Biochemist: The target is a DUF2188 domain-containing protein from Hyphomicrobiales, possibly a single domain of it: MVTVQSGRHTYYVVQSFSLADGGYVMDKPIEARSEEAALAAARRLAVTKAVTLAFSRAGDPATGEFDGAVLIFSNGELPEELAGALGV

The starting design is a 91-residue minibinder: LSALEQLVALRDDFKKKAKENGLDKYKKKELKALIKKLEKVVKKAKKEFKKASKKDRKKLRSKYALEFFEFMSDPAIIGLDSDVTFFFNFN

The predicted pose of the binder on its target:
């Protein structure tokens, strides 16, 4: 068994969705430097966006294995396709 | 509007980005590797959606919506300008 001992990397993402005819449009995701920065950005976007998420993903870049998204912030109703997959 | 059409659009956008001026050599290499992964996902999705029953189609949409979400949140792509839109239907 080969064990990779690289440090785990956690990155933070802010993802918003805009309303469009017949559904949601996924906006460009933004990387934040910290959980606090992700929360601040998500709260600002939540004022104008139909759905806003902030989440982290932790994993090992050496193996490419990352955990599922860990939700930090959610505002608005997620599209059904993602709600099930993200565990909400 | 289908999940497959949107995955194809994402692949095409990544290919367009890989050809744009202003990317350094390292970033371009990472994006090309991501494109190869996405090509495999598109191929698999085409086969699965072609054979899917109506019952299976809902599960496939969720599977590939998550794949799209994960590709869009990959560190190699975050920070690049993209015009690609993933459209999630209400139904």
């Amino acid at each position: 068994m080969v064990t990779v001992q690289s440090g785990r990397h956690t990155y933070y993402v802010v993802q918003s969705f805009s309303l469009a005819d017949g559904g949601y449009v996924m906006d460009k995701p933004i990387e934040a430097r910290s959980e606090e920065a992700a929360l601040a950005a998500a709260r600002r976007l939540a004022v104008t966006k139909a759905v806003t998420l902030a989440f982290s993903r932790a994993g090992d870049p050496a193996t490419g294995e990352f955990d599922g998204a860990v939700l930090i912030f959610s505002n608005g109703e997620l599209p059904e396709e993602l709600a099930g997959a993200l565990g909400v | 509007l289908s999940a497959l059409e949107q995955l194809v659009a994402l692949r095409d956008d990544f290919k367009k980005k890989a050809k744009e001026n202003g990317l350094d050599k390292y970033k371009k290499k990472e994006l090309k590797a991501l494109i190869k992964k996405l090509e495999k996902v598109v191929k698999k999705a085409k086969k699965e959606f072609k054979k899917a029953s109506k019952k299976d189609r809902k599960k496939l949409r969720s599977k590939y919506a998550l794949e799209f979400f994960e590709f869009m949140s990959d560190p190699a792509i975050i920070g690049l300008d993209s015009d690609v839109t993933f459209f999630f239907n209400f139904n």

How does it sit?

Structural biologist: All the structures and binding effects here come from computation, and none is measured in a laboratory. The binder's third helix lies across the target's sheet and against its short helix, with binder Phe69 touching target Gln15, Leu53, Phe55 and Leu82. A binder strand pairs with the sheet's edge, where its Phe86 and Phe88 make backbone hydrogen bonds to target Met26 and Tyr24.

Biochemist: Let's compare each binder variant with the incumbent, the best design so far. What does p.Ala76Asn do?

Structural biologist: Predicted binding is essentially unchanged, so the starting design stays. Ala76, in the third helix, has no stable target contact. Asparagine hydrogen-bonds to the backbone of target Pro61, but binder Ser73 loses its backbone hydrogen bond to target Tyr11, so the effects may cancel.

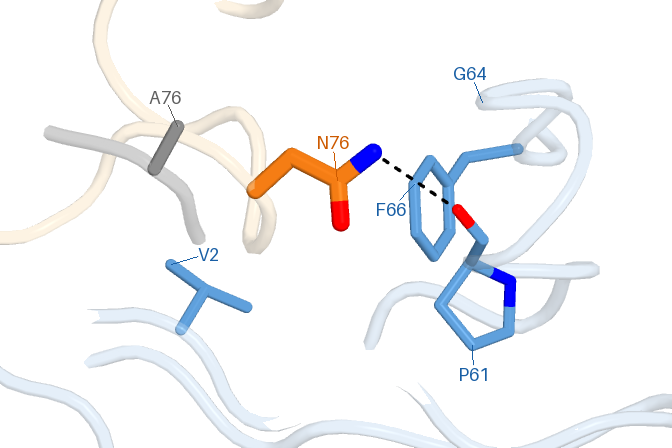
The p.Ala76Asn site, with the old side chain gray, the new one orange, and target residues including Pro61, Gly64 and Phe66 blue. These views use one predicted model apiece and draw its polar contacts as dashes; the description keeps to bonds found in a majority of the models.

Biochemist: And p.Phe69Leu?

Structural biologist: It is predicted to improve binding and becomes the incumbent. Leucine keeps the ring's contacts with target Gln15, Phe55 and Leu82, giving up Leu53. Along the same helix, binder Ser62 gains a hydrogen bond to the backbone of target Glu81, and binder Ala65 meets target Leu82. A smaller hydrophobic side chain may let the helix settle closer.

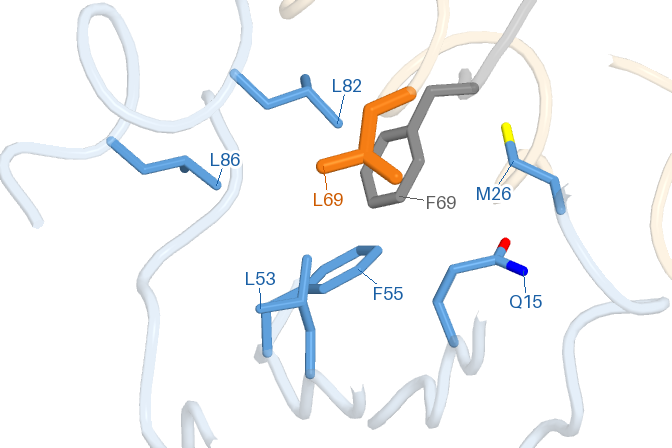
The p.Phe69Leu substitution among target Gln15, Leu53, Phe55 and Leu82.

Biochemist: What about p.Phe87Gln, in the strand?

Structural biologist: The prediction hardly moves, and Phe87 is retained. Its ring rests on the target's turn from Ala20 to Gly23 and on Val25, which glutamine only brushes. Salt bridges appear from binder Lys37 and Arg61 to target Glu65 and Glu81, respectively, perhaps offsetting the lost packing.

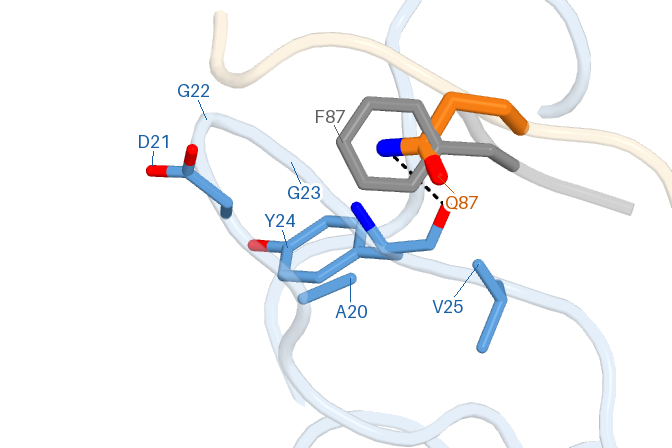
The p.Phe87Gln substitution beside target Ala20 through Val25.

Biochemist: How does p.Leu66Glu fare?

Structural biologist: It is predicted to impair binding severely. Leu66, in the third helix, lies against target Ala85 and Leu86, and with glutamate the binder cannot be placed reliably. Burying a charge against that nonpolar patch is probably costly.

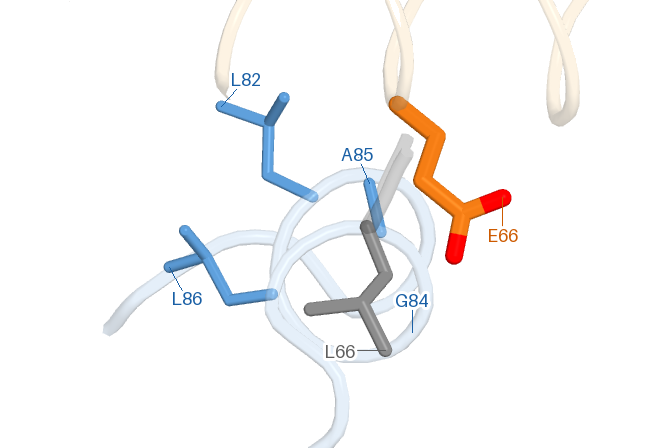
The p.Leu66Glu site with target Leu82, Ala85 and Leu86.

Biochemist: What happens with p.Ser2Asn and p.Glu70Lys together?

Structural biologist: The pair is predicted to impair binding greatly, leaving no trustworthy pose. Binder Ser2 sits in a loop without a lasting contact, whereas Glu70, in the third helix, touches target Arg57, Gly68 and Ala69. Lysine could repel that arginine, though neither substitution is tested alone.

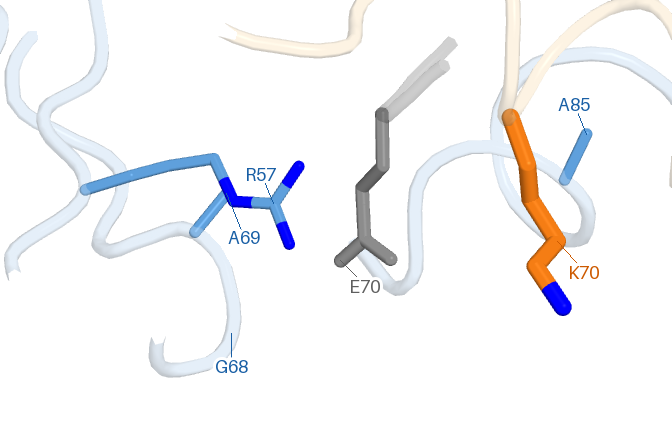
The p.Glu70Lys site with target Arg57, Gly68 and Ala69.

Biochemist: And p.Lys58Tyr?

Structural biologist: Binding is expected to stay about level, so the incumbent holds. Lys58, in the third helix, forms a salt bridge with target Glu80, while tyrosine finds no regular partner. That bridge seems dispensable, as ion pairs exposed to water often are.

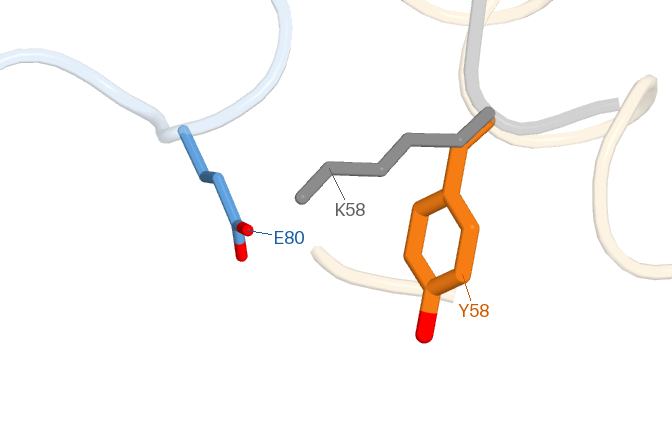
The p.Lys58Tyr substitution near target Glu80.

Biochemist: What does p.Leu66Ser do?

Structural biologist: Serine is predicted to impair binding heavily, and no dependable pose emerges. It is uncharged, so the glutamate result probably reflects more than charge. Both substitutions remove leucine's hydrophobic cover from target Ala85 and Leu86, the likeliest shared cause.

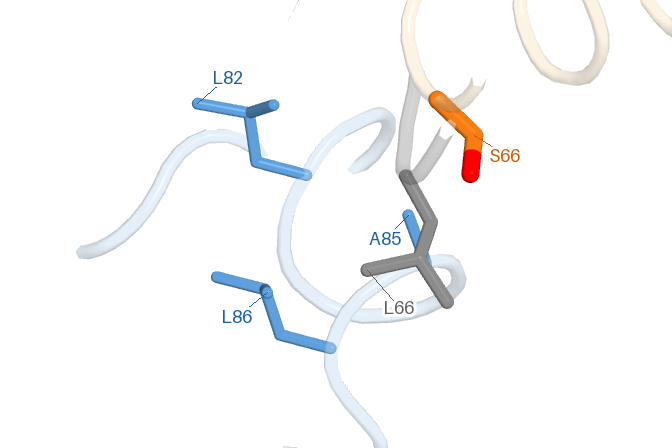
The p.Leu66Ser site with target Leu82, Ala85 and Leu86.

Biochemist: How about p.Arg61His with p.Met72Arg?

Structural biologist: Together they are predicted to improve binding greatly, and both enter the incumbent. In the third helix, His61 packs against target Glu81, which arginine only grazes. Arg72 keeps methionine's contact with target Met26 and also reaches Pro29, plausibly using its long aliphatic stem. Elsewhere, binder Lys37 gains a salt bridge to target Glu65, and binder Gly79 and Thr85 gain hydrogen bonds to target Lys28 and Met26. The credit cannot be divided between the substitutions.

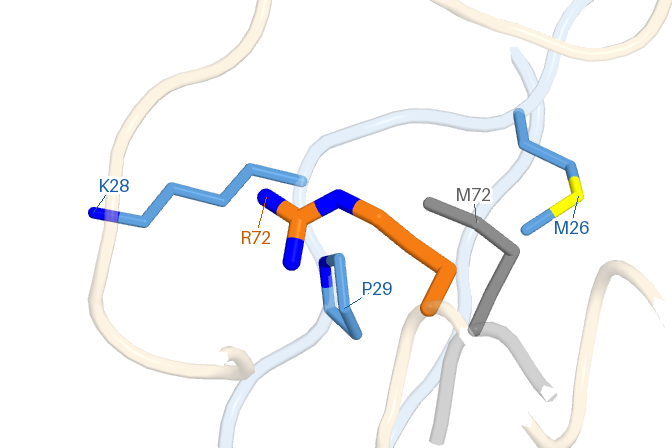
The p.Met72Arg substitution beside target Met26, Lys28 and Pro29.

Biochemist: What is the result of p.Leu69Arg?

Structural biologist: It is predicted to impair binding drastically. Leu69 nestles among target Met26, Phe55 and Leu82, and the arginine variant has no convincing placement. This hydrophobic pocket probably cannot accommodate a long, charged side chain.

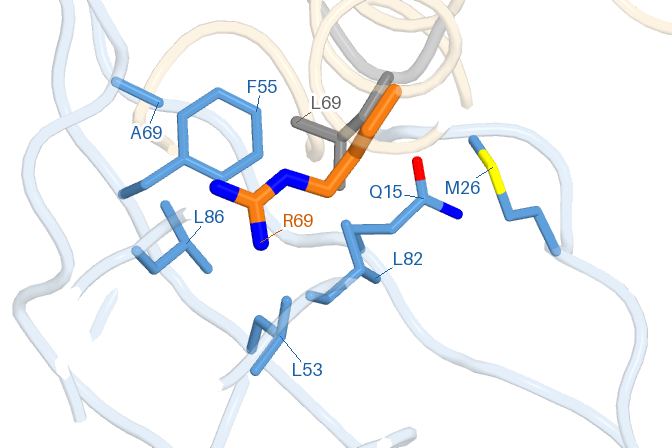
The p.Leu69Arg variant laid onto the earlier design's pose, with target Met26, Phe55 and Leu82.

Biochemist: And p.Ser73Tyr, a helical turn along?

Structural biologist: Tyrosine is predicted to impair binding sharply, and the pose becomes uncertain. Ser73 fits against target Val13 and Phe55, where the helix crosses the sheet, so I infer there is too little room for a ring.

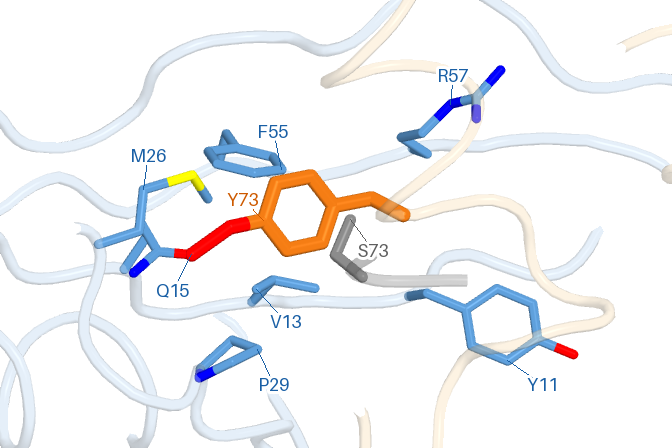
The p.Ser73Tyr site with target Tyr11, Val13 and Phe55.

Biochemist: What about p.Thr85Glu plus p.Phe87Glu?

Structural biologist: This variant is predicted to impair binding strongly. In the loop before the strand, Glu85 still touches target Val25 but lacks threonine's hydrogen bond to the backbone of target Met26. Glu87 loses the ring's packing on the target's turn. Added negative charge near target Asp21 may be unfavorable, but this pair cannot show which substitution matters.

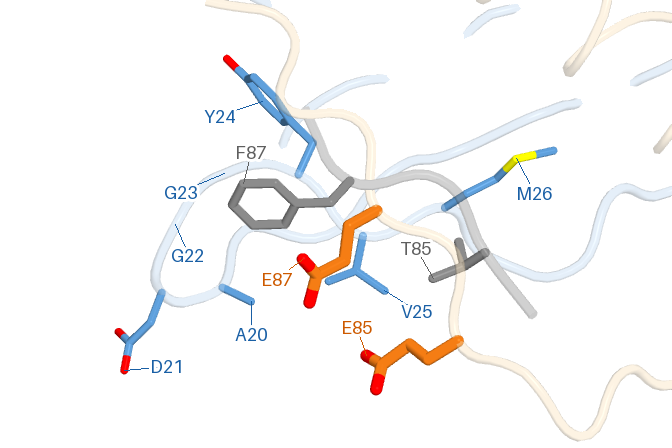
The p.Thr85Glu and p.Phe87Glu substitutions along target Ala20 through Met26.

Biochemist: How does p.Pro75Ile compare?

Structural biologist: It is predicted to improve binding and is carried forward. Local contacts don't explain why: proline touches target Tyr11, while isoleucine has no consistent partner. Removing proline may relax the third helix and shift the binder, which would fit new packing by second-helix Glu30, Ala33 and Lys37 against target Pro61, Thr63 and Gly64.

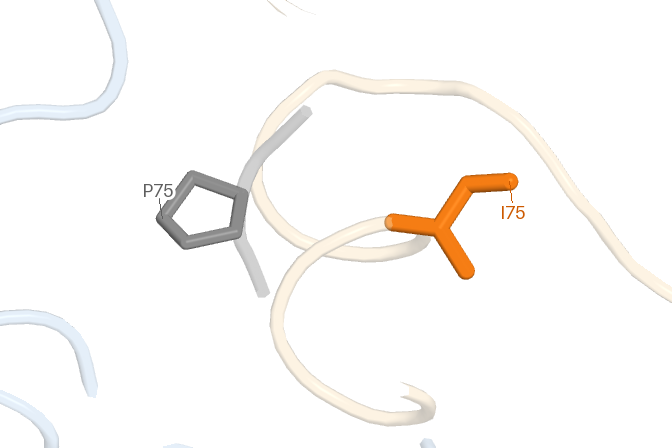
The p.Pro75Ile site, with the old binder laid onto the new pose and no target residue close enough to draw.

Biochemist: And p.Glu30Trp, in that second helix?

Structural biologist: No appreciable change in binding is predicted, so Glu30 stays. Tryptophan keeps the contact with target Pro61 and adds target Val4 and Ala62. The extra packing apparently brings little here.

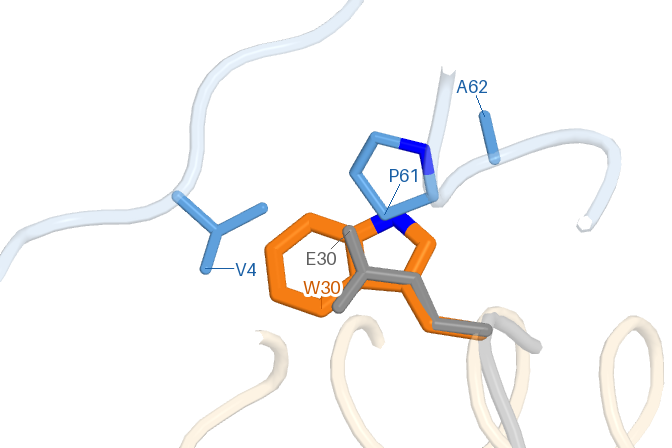
The p.Glu30Trp substitution near target Val4, Pro61 and Ala62.

Biochemist: What do p.Leu34Phe and p.Phe90Leu do together?

Structural biologist: They are predicted to impair binding by a wide margin. Second-helix Leu34 skims target Gly64 and Phe66, and phenylalanine makes no lasting contact there. Just past the strand, Leu90 preserves the backbone hydrogen bond to target Gly22 but loses the ring's contact with target Leu19. Binder Lys37 also loses its bridge to target Glu65 and approaches the like-charged target Arg57. Either substitution could be responsible.

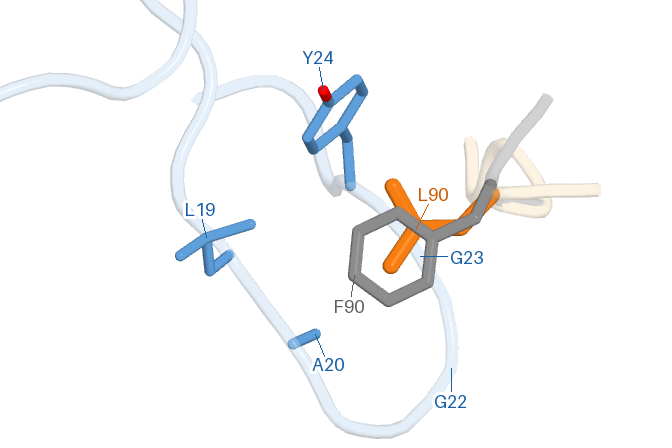
The p.Phe90Leu substitution beside target Leu19, Gly22 and Tyr24.

Biochemist: What about p.His61Arg with p.Asp74Pro?

Structural biologist: The combination is predicted to impair binding severely. Arg61 still touches target Glu81, but without histidine's hydrogen bond. Pro74 keeps aspartate's contact with target Phe66 but cannot form its salt bridge to target Arg57, and binder Glu70 loses its own bridge to that arginine. Proline may also distort the third helix, although these effects cannot be separated.

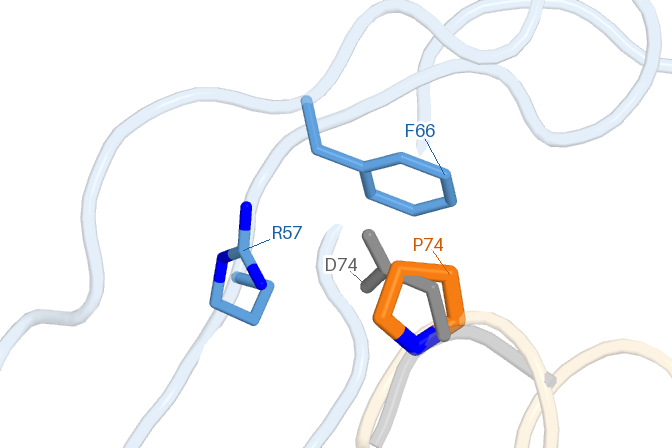
The p.Asp74Pro site with target Arg57 and Phe66.

Biochemist: And p.Glu70Ala with p.Asn89Thr?

Structural biologist: These are predicted to impair binding greatly. Alanine gives up Glu70's salt bridge to target Arg57 and its hydrogen bond to the backbone of target Ala69. In the binder's strand, either residue at 89 only brushes the target. Losing glutamate is thus the likelier cause, consistent with the earlier lysine variant, but it is not isolated.

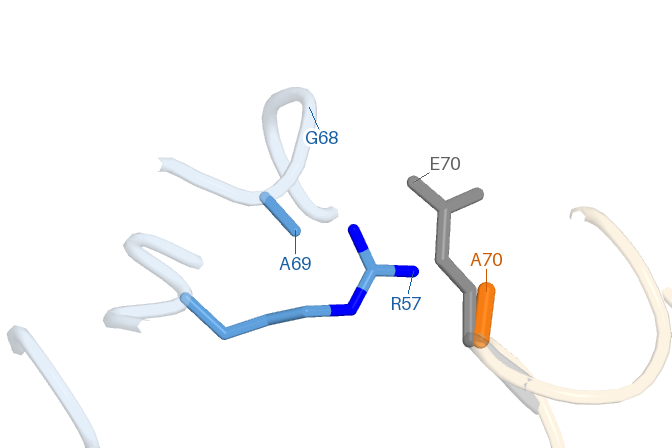
The p.Glu70Ala site with target Arg57, Gly68 and Ala69.

Biochemist: How do p.Glu30Ala and p.Asp74Ile fare?

Structural biologist: Jointly, they are predicted to impair binding heavily. Ala30 retains little of glutamate's contact with target Pro61. Ile74 still meets target Phe66, but the bridge to target Arg57 is gone. Both variants lacking Asp74 fare poorly, suggesting that its charge matters, though each carries another substitution.

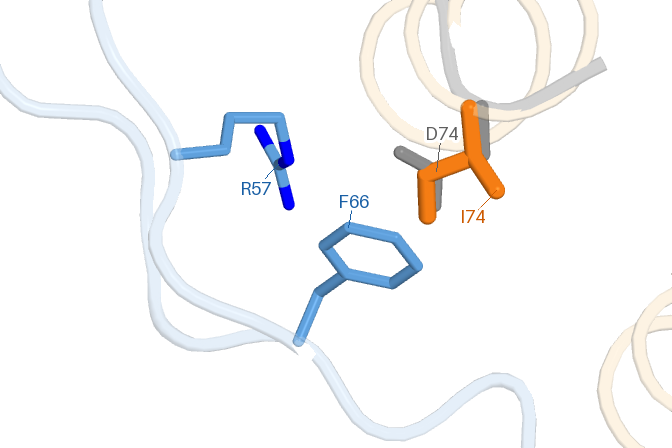
The p.Asp74Ile site with target Arg57 and Phe66.

Biochemist: What does p.Phe87Glu do alone?

Structural biologist: By itself it is predicted to impair binding strongly. Packing against the target's turn and Val25 disappears, and glutamate merely grazes target Glu81. Binder Phe86 and Phe90 lose their backbone hydrogen bonds to target Met26 and Gly22. Since glutamine is tolerated in an earlier incumbent, I suspect that the negative charge, more than the missing ring, loosens the strand.

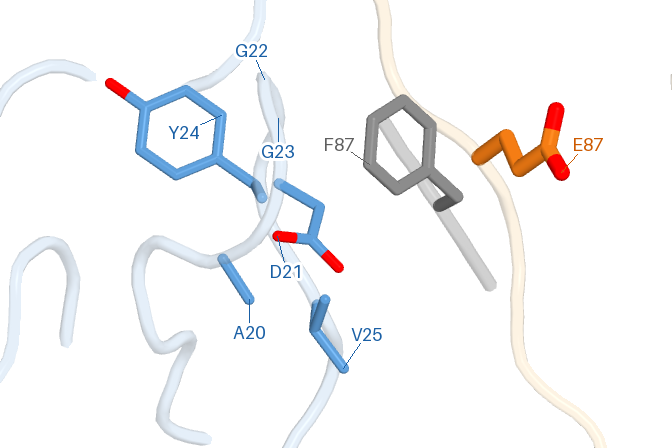
The p.Phe87Glu substitution beside target Ala20 through Val25.

Biochemist: Which design is best overall?

Structural biologist: The incumbent carrying p.Arg61His, p.Phe69Leu, p.Met72Arg and p.Pro75Ile, which together are predicted to improve binding greatly over the start: LSALEQLVALRDDFKKKAKENGLDKYKKKELKALIKKLEKVVKKAKKEFKKASKKDRKKLHSKYALEFLEFRSDIAIIGLDSDVTFFFNFN

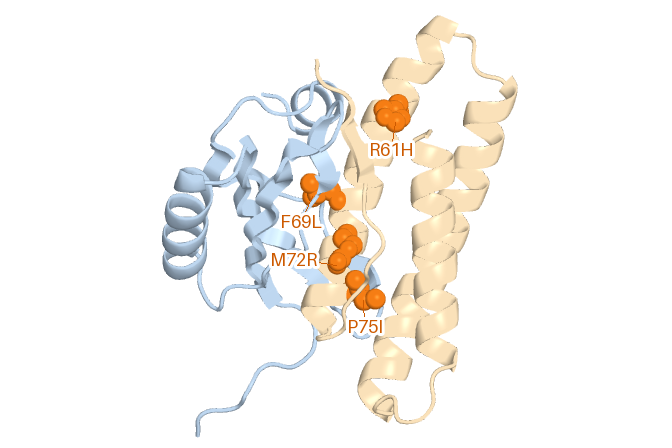
The whole final complex, with the target pale blue, the binder pale orange, and side chains that differ from the start as orange spheres.

Biochemist: So what does this target want from a binder?

Structural biologist: The predictions favor a closely fitting helix, with Leu66 on target Ala85 and Leu86, Leu69 among target Met26, Phe55 and Leu82, and a small residue such as serine at 73. Around that core, they appear to favor acidic binder residues at 70 and 74, facing target Arg57. His61 and Arg72 are favored as a pair, and isoleucine over proline at 75. The binder's strand and adjoining loop complete the modelled interface, with aromatic Phe86, Phe88 and Phe90 packing on the target's edge while their backbones hydrogen-bond to it.

The predictions argue against polar residues at binder position 66, arginine at 69, bulk at 73 and negative charge at 87, where neutral phenylalanine or glutamine serves. New contacts alone, as with Trp30 or Asn76, need not improve predicted binding.